Q: What are the target and the starting design?

A: The target is an Asp23/Gls24 family envelope stress response protein from Gordonia, and the binder is a nanobody, numbered sequentially rather than by an antibody scheme. All structures and outcomes here are computed predictions, untested by experiment.

Target: MNDAATSGGSADSAAQRIADAVLAVPGVAGLHGGVFGEIATYLPGGRVSGVALTDSDGEIHIVVDSTTDLLAIADRARDAAAAVAGLPISVTVEDIAAPGQPLPPAPDDQNPATSPTSRGERS

Starting design: QVQLQESGGGLVQPGGSLRLSCAASGTNFKSNAMGWYRQAPGKERELVASITSDGYTYYAESVEGRFTISRDNVKNTLYLQMNSLKPEDTAMYYCRDLWTGSWGQGTQVTVSS

Modelled complex:
């Protein structure tokens, strides 16, 4: 497993690490680029949908898999994103995934170093 | 108003250890992700380590394996245990509340032989 923090730690790399951490949160079904695709961070050859960062803060837009735990899932996603980004993060829940509904395809995430990269440790 | 007060910095030889503390008030500390940052002279401020409200931790590559971030939600205090210190760790170290974006005043760490 490659550590995304090796010599290439750019803003683009940060967005991918944030996306990976958010997708690892139980109850997050996906990231959502907004109604018009306006929420994204662009990378060479692709983009990270649902993550937008400035120098001082950021936002994530997510799809959750439960109405009963929606607020808890959103809070955990925000918390994880903020910790990875080192910035205050706002969260918007754009949709709730229906049971059995396929998630939006991961290929729009043009980073083939697939998910679960940011390994949290409990202290 | 959020107040963050760092302490525990100082002068130490290479290979030594320090433990930084950040006392927080005016915020719901137990519910907020927190981070340690550092800024060396002439460089941008960089994230060193961060921790979620429920204890998951993240580290910059340059410090992983040597530094440990932790929190005490009873005392509203964030910690950074710094082991195997190197001259390149010399910097002003800052605590940050990642809910509000608030910064502490900083504590100086100097590693020199």
């Amino acid at each position: 497993m490659n550590d995304a923090a090796t010599s290439g730690g750019s803003a683009d790399s940060a967005a991918q690490r944030i996306a990976d951490a958010v997708l690892a949160v139980p109850g997050v079904a996906g990231l959502h680029g907004g109604v018009f695709g306006e929420i994204a961070t662009y990378l060479p050859g692709g983009r990270v949908s649902g993550v937008a960062l400035t120098d001082s803060d950021g936002e994530i837009h997510i799809v959750v898999d439960s109405t009963t735990d929606l607020l808890a899932i959103a809070d955990r996603a925000r918390d994880a994103a903020a910790a990875v980004a080192g910035l205050p993060i706002s969260v918007t829940v754009e949709d709730i995934a229906a049971p059995g509904q396929p998630l939006p395809p991961a290929p729009d995430d043009q980073n083939p170093a697939t998910s679960p990269t940011s390994r949290g440790e409990r202290s | 108003q959020v107040q963050l007060q760092e302490s525990g910095g100082g002068l130490v030889q290479p290979g030594g250890s320090l433990r930084l503390s950040c006392a927080a008030s005016g915020t719901n500390f137990k519910s907020n992700a927190m981070g340690w940052y550092r800024q060396a002279p002439g460089k941008e401020r960089e994230l060193v380590a961060s921790i979620t409200s429920d204890g998951y931790t993240y580290y910059a590559e340059s410090v992983e394996g040597r530094f440990t971030i932790s929190r005490d939600n009873v005392k509203n205090t964030l910690y950074l245990q710094m082991n195997s210190l190197k001259p390149e760790d010399t910097a002003m170290y800052y605590c940050r509340d990642l809910w509000t974006g608030s910064w502490g005043q900083g504590t100086q760490v100097t590693v020199s032989s």

Q: How does the nanobody sit?

A: It covers a target helix and the following loop. Binder A33 and S53 hydrogen-bond to target D79, while S50 and Y58 lie against target A83. Framework Y37 and CDR3's R96 hydrogen-bond to the backbone of target G86. Binder L98 covers target A82, G86 and L87, and W99 rests on target R78.

Q: Rate N32->D with Y58->S as a change to binding.

A: Very harmful, most likely, with no reliable pose predicted. In CDR2, serine removes the ring covering target A83 and V84. In CDR1, aspartate puts negative charge where N32 grazes target D79. Either could be responsible.

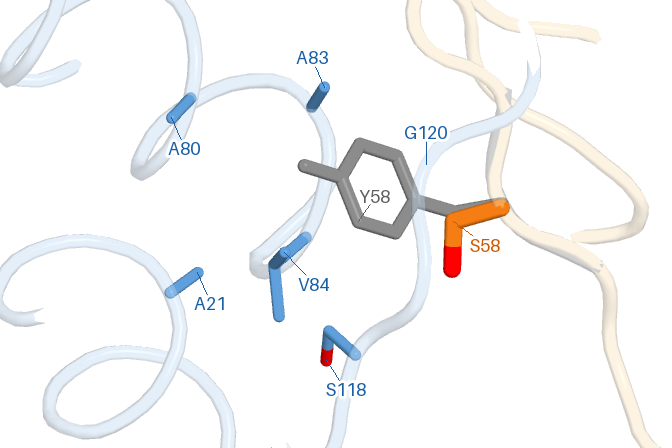
Y58->S overlaid on the earlier pose near target A83 and V84, with the old side chain gray, the new one orange and target residues blue. Throughout, dashed lines are the polar contacts of just the one model drawn; some don't hold up in repeat predictions, and the text doesn't count them.

Q: How does S53->R with R96->N stack up against the working design?

A: Far behind in predicted binding, without a dependable pose. Arginine could complement target D79 but may be too bulky to replace serine there, and asparagine may fall short of target G86.

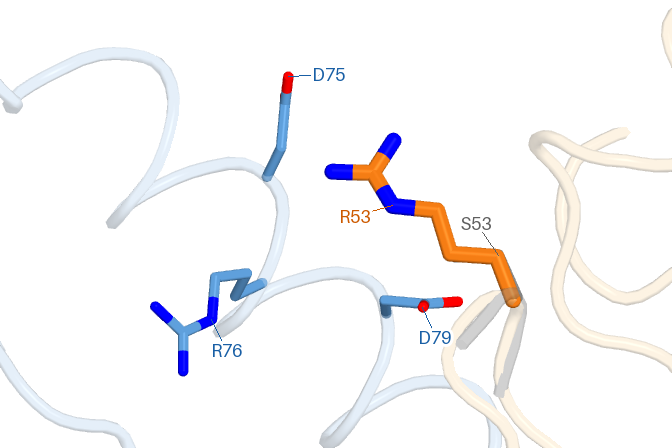
S53->R overlaid on the earlier pose near target D75, R76 and D79.

Q: Does the variant with G55->D and R96->S bind less well?

A: Yes, much less well, by prediction, and its placement is uncertain. Binder G55 has no steady contact, though losing glycine could strain CDR2. Serine probably cannot reach target G86 as arginine does.

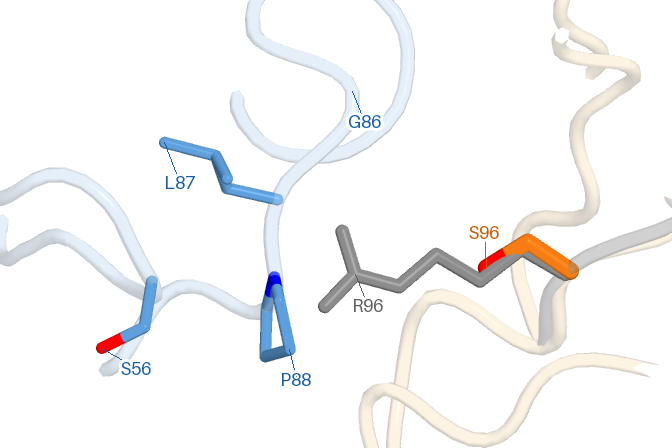
R96->S overlaid on the earlier pose near target G86 and P88.

Q: Rate R96->Q with W99->E.

A: Strongly harmful, the predictions suggest, with no settled pose. Glutamate could pair with target R78, but it gives up the broad ring lying there, while glutamine puts the bond to target G86 at risk.

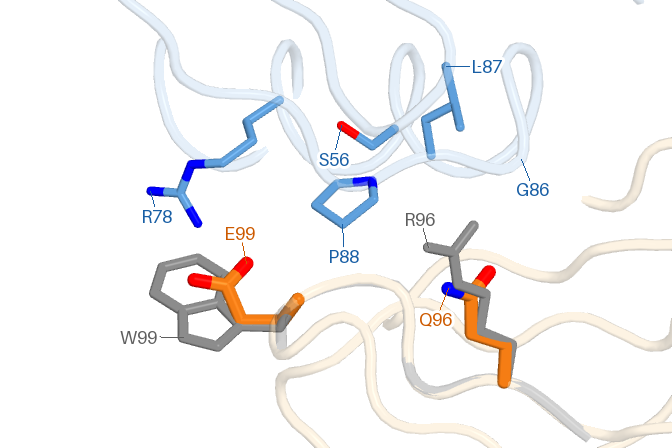
R96->Q and W99->E overlaid on the earlier pose near target R78 and G86.

Q: How does N32->Y with Y56->I compare?

A: Ahead in predicted binding, so it becomes the working design. Where N32 only brushes target D79, tyrosine lies against target R78. That added surface plausibly helps, though the substitutions are not separated. Binder position 56 makes no steady contact either way.

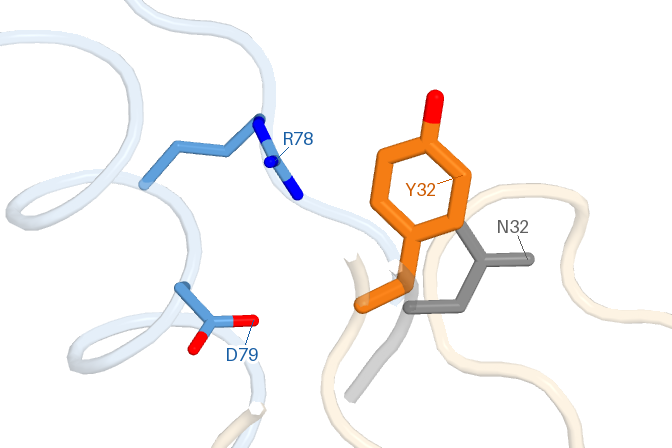
N32->Y beside target R78 and D79.

Q: Does T52->F with R96->L weaken binding?

A: Yes, severely, in the model, leaving no trustworthy pose. Binder T52 sits against target D79, where a ring may crowd the helix. Leucine also lacks arginine's hydrogen-bonding tip for target G86.

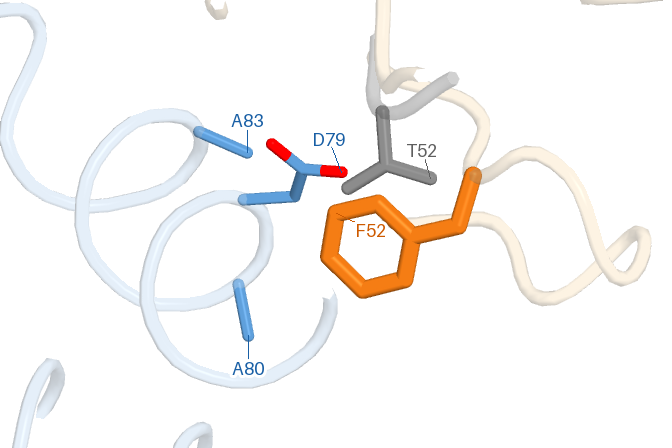
T52->F beside target D79, A80 and A83.

Q: Rate Y32->L with A33->Q.

A: Most likely very harmful, and no convincing pose emerges. Leucine removes the ring from target R78. Binder A33 lies against target A83 and bonds to D79 through its backbone, so glutamine may not fit.

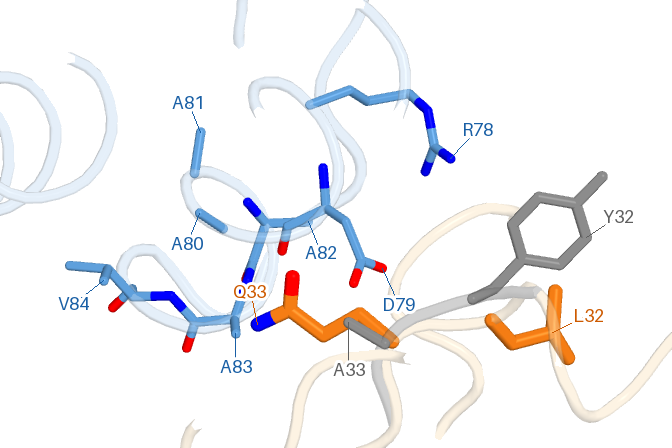
Y32->L and A33->Q overlaid on the earlier pose near target R78, D79 and A83.

Q: Where does S53->G stand against the working design?

A: Ahead, as modelled, and it is carried forward. The backbone bond to target D79 remains, but serine's side-chain bond goes, as does a salt bridge between binder D54 and target R76. Those losses do not explain a gain; perhaps glycine lets CDR2 turn more comfortably.

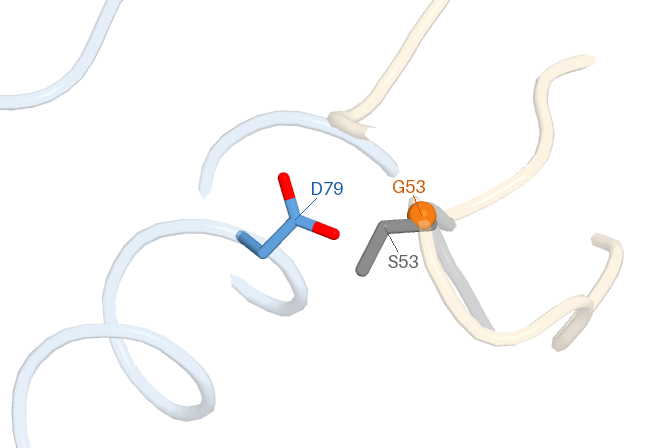
S53->G beside target D79.

Q: Does the variant with L98->Y and G101->K bind less well?

A: Yes, far less well, by prediction. Tyrosine covers target A82, G86 and L87 as leucine does, and lysine meets target P88, which glycine hardly reaches. Binder R96 trades its bond to target G86 for contact with P88. The added bulk may disturb CDR3, but these contacts hardly explain so large a drop.

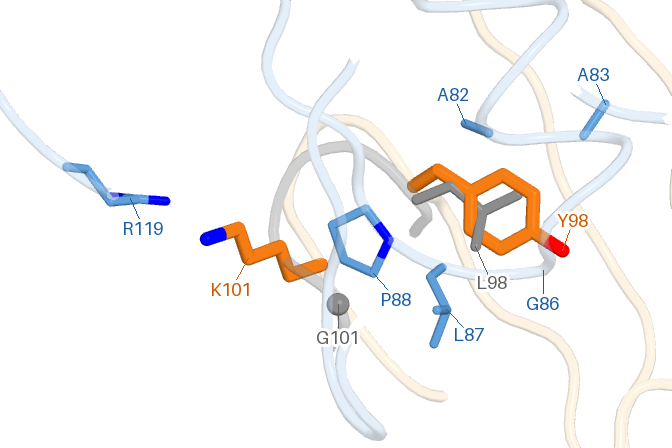
L98->Y and G101->K near target A82, G86, L87 and P88.

Q: Rate G53->N.

A: Very harmful, most likely, with no reliable pose. This lone substitution replaces the glycine whose backbone bonds to target D79. Since glycine also beats serine, the spot seems to favor minimal bulk or a flexible backbone.

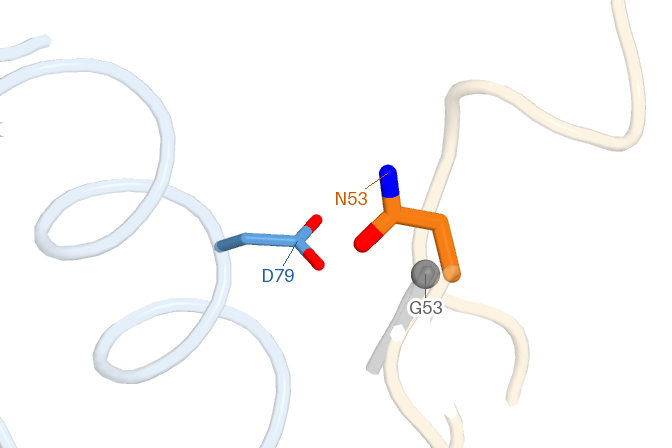
G53->N overlaid on the earlier pose beside target D79.

Q: How does T52->Y with W99->Q stack up?

A: Far behind in the predictions, and it cannot be placed with confidence. A large ring replaces the threonine against target D79, and tryptophan's cover of target R78 is removed. Crowding, lost surface or both could matter.

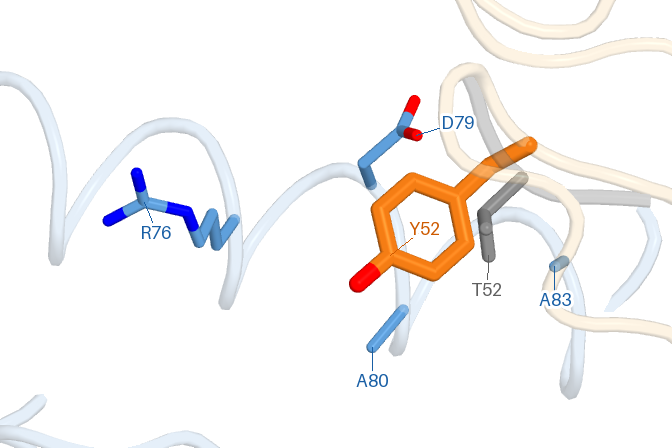
T52->Y overlaid on the earlier pose near target R76, D79 and A83.

Q: Does T52->N with Y58->P weaken binding?

A: Yes, a large loss is expected, with no clear pose. Asparagine changes the shape presented to target D79. Proline removes the ring over target A83 and V84 and may distort the binder's strand.

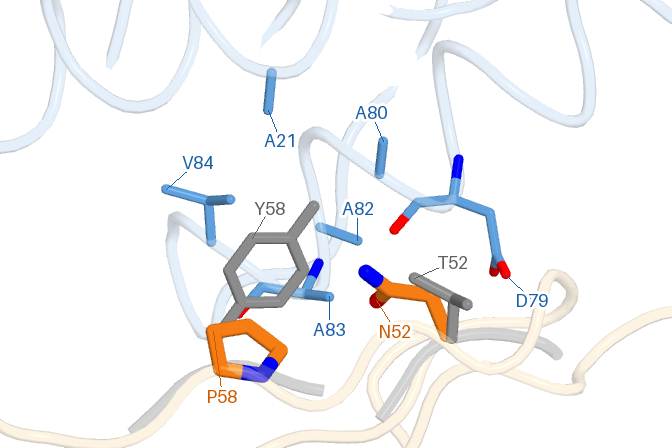
T52->N and Y58->P overlaid on the earlier pose near target D79, A83 and V84.

Q: Rate K30->R with S50->T.

A: Beneficial, most likely, and this becomes the working design. Arginine grazes target D75, where lysine has no steady contact. Threonine keeps serine's packing and backbone-directed bond at target A83, adding a methyl group that may improve the fit. Binder W99 gains a backbone bond to target R78, R96 trades its G86 bond for contact with P88, and Y37 stops packing on G86. Neither substitution can take sole credit.

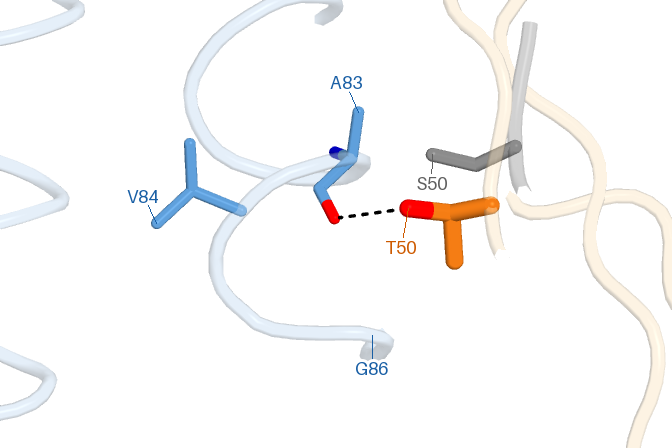
S50->T beside target A83, V84 and G86.

Q: How does A33->G with W99->R compare?

A: Far behind in modelled binding, with no dependable pose. Glycine removes the methyl against target A83. Arginine replaces a tryptophan now covering target D75 and R78, and could be repelled by the latter.

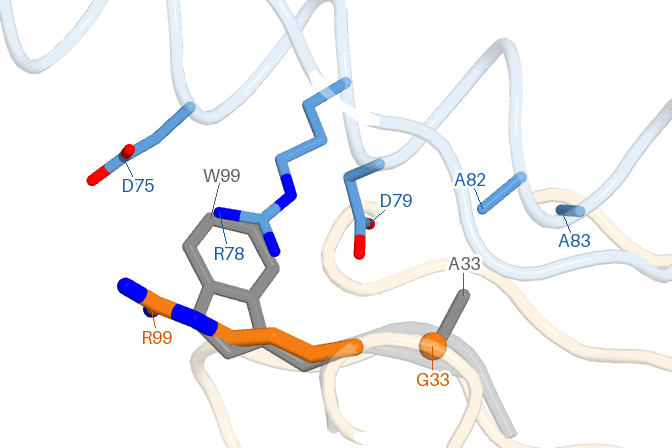
A33->G and W99->R overlaid on the earlier pose near target D75, R78 and A83.

Q: Does the D54->E variant bind less well?

A: No, about as well, by prediction, so D54 stays. Aspartate sits near the like-charged target D79, whereas the longer glutamate forms a salt bridge with target R76. An exposed ion pair may add little because water competes for both charges.

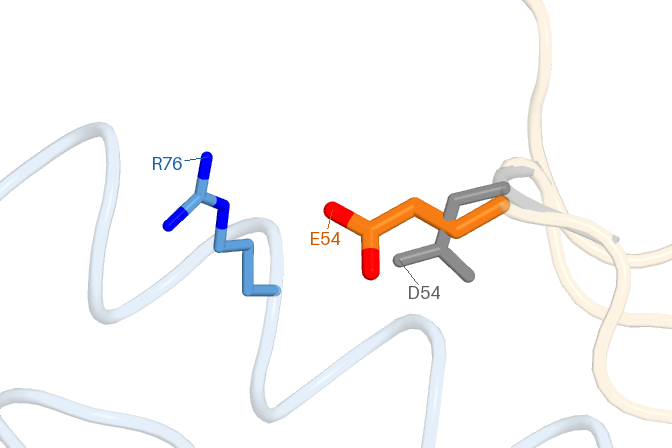
D54->E beside target R76.

Q: Rate T50->G with R96->Y.

A: Strongly harmful, most likely, and the pose is uncertain. Glycine has no side chain to bond to or pack against target A83, and a rigid tyrosine may fit poorly where arginine meets target P88.

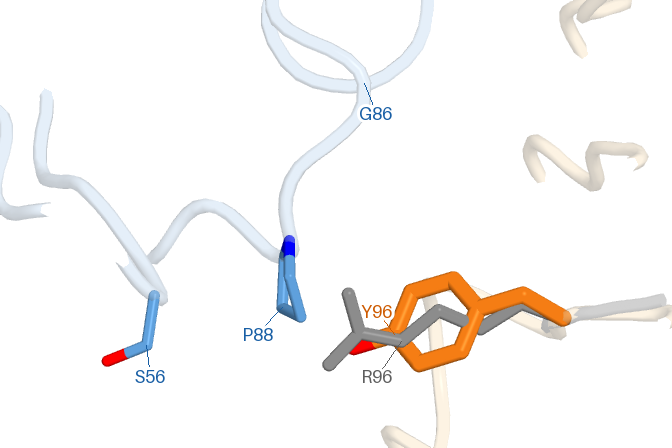
R96->Y overlaid on the earlier pose near target S56, G86 and P88.

Q: How does Y32->N with G53->S stack up?

A: Far behind in predicted binding. Both restore starting residues. Tyrosine by now hydrogen-bonds to target D75 and lies on D75 and D79, while asparagine merely skims D79. Serine regains its side-chain bond to D79, evidently without making up the difference.

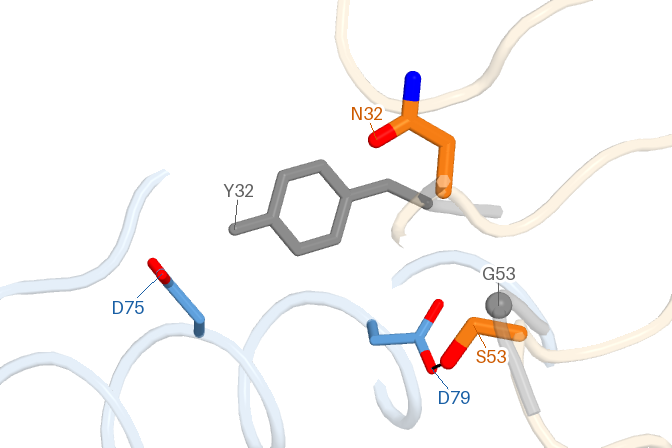
Y32->N and G53->S beside target D75 and D79.

Q: Which design comes out best overall?

A: The one carrying K30->R, N32->Y, S50->T, S53->G and Y56->I. It is predicted to bind far better than the start, with moderate confidence in its interface.

Final design: QVQLQESGGGLVQPGGSLRLSCAASGTNFRSYAMGWYRQAPGKERELVATITGDGITYYAESVEGRFTISRDNVKNTLYLQMNSLKPEDTAMYYCRDLWTGSWGQGTQVTVSS

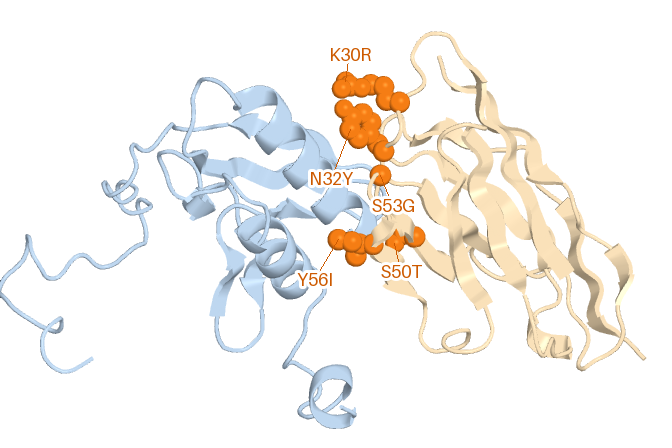
The final complex, with the target pale blue, the binder pale orange and side chains that differ from the start as orange spheres.

Q: What does this target want from a binder?

A: The predictions favor aromatic cover around a close-fitting center. Binder Y32 and W99 cover target D75, R78 and D79, while Y58 covers target A83 and V84. Between them, small residues suit the helix: A33 and G53 offer backbone bonds to target D79, and T50 offers a hydroxyl to the backbone of target A83. At the target's G86 to P88 loop, keep binder Y37 for its hydrogen bond, L47 and L98 for nonpolar packing, and the long R96.

The predictions argue against bulk at binder positions 33, 52 and 53, and against replacing Y58, R96 or W99, although only position 53 among these is changed alone. An extra hydrogen bond or salt bridge does not by itself promise a gain.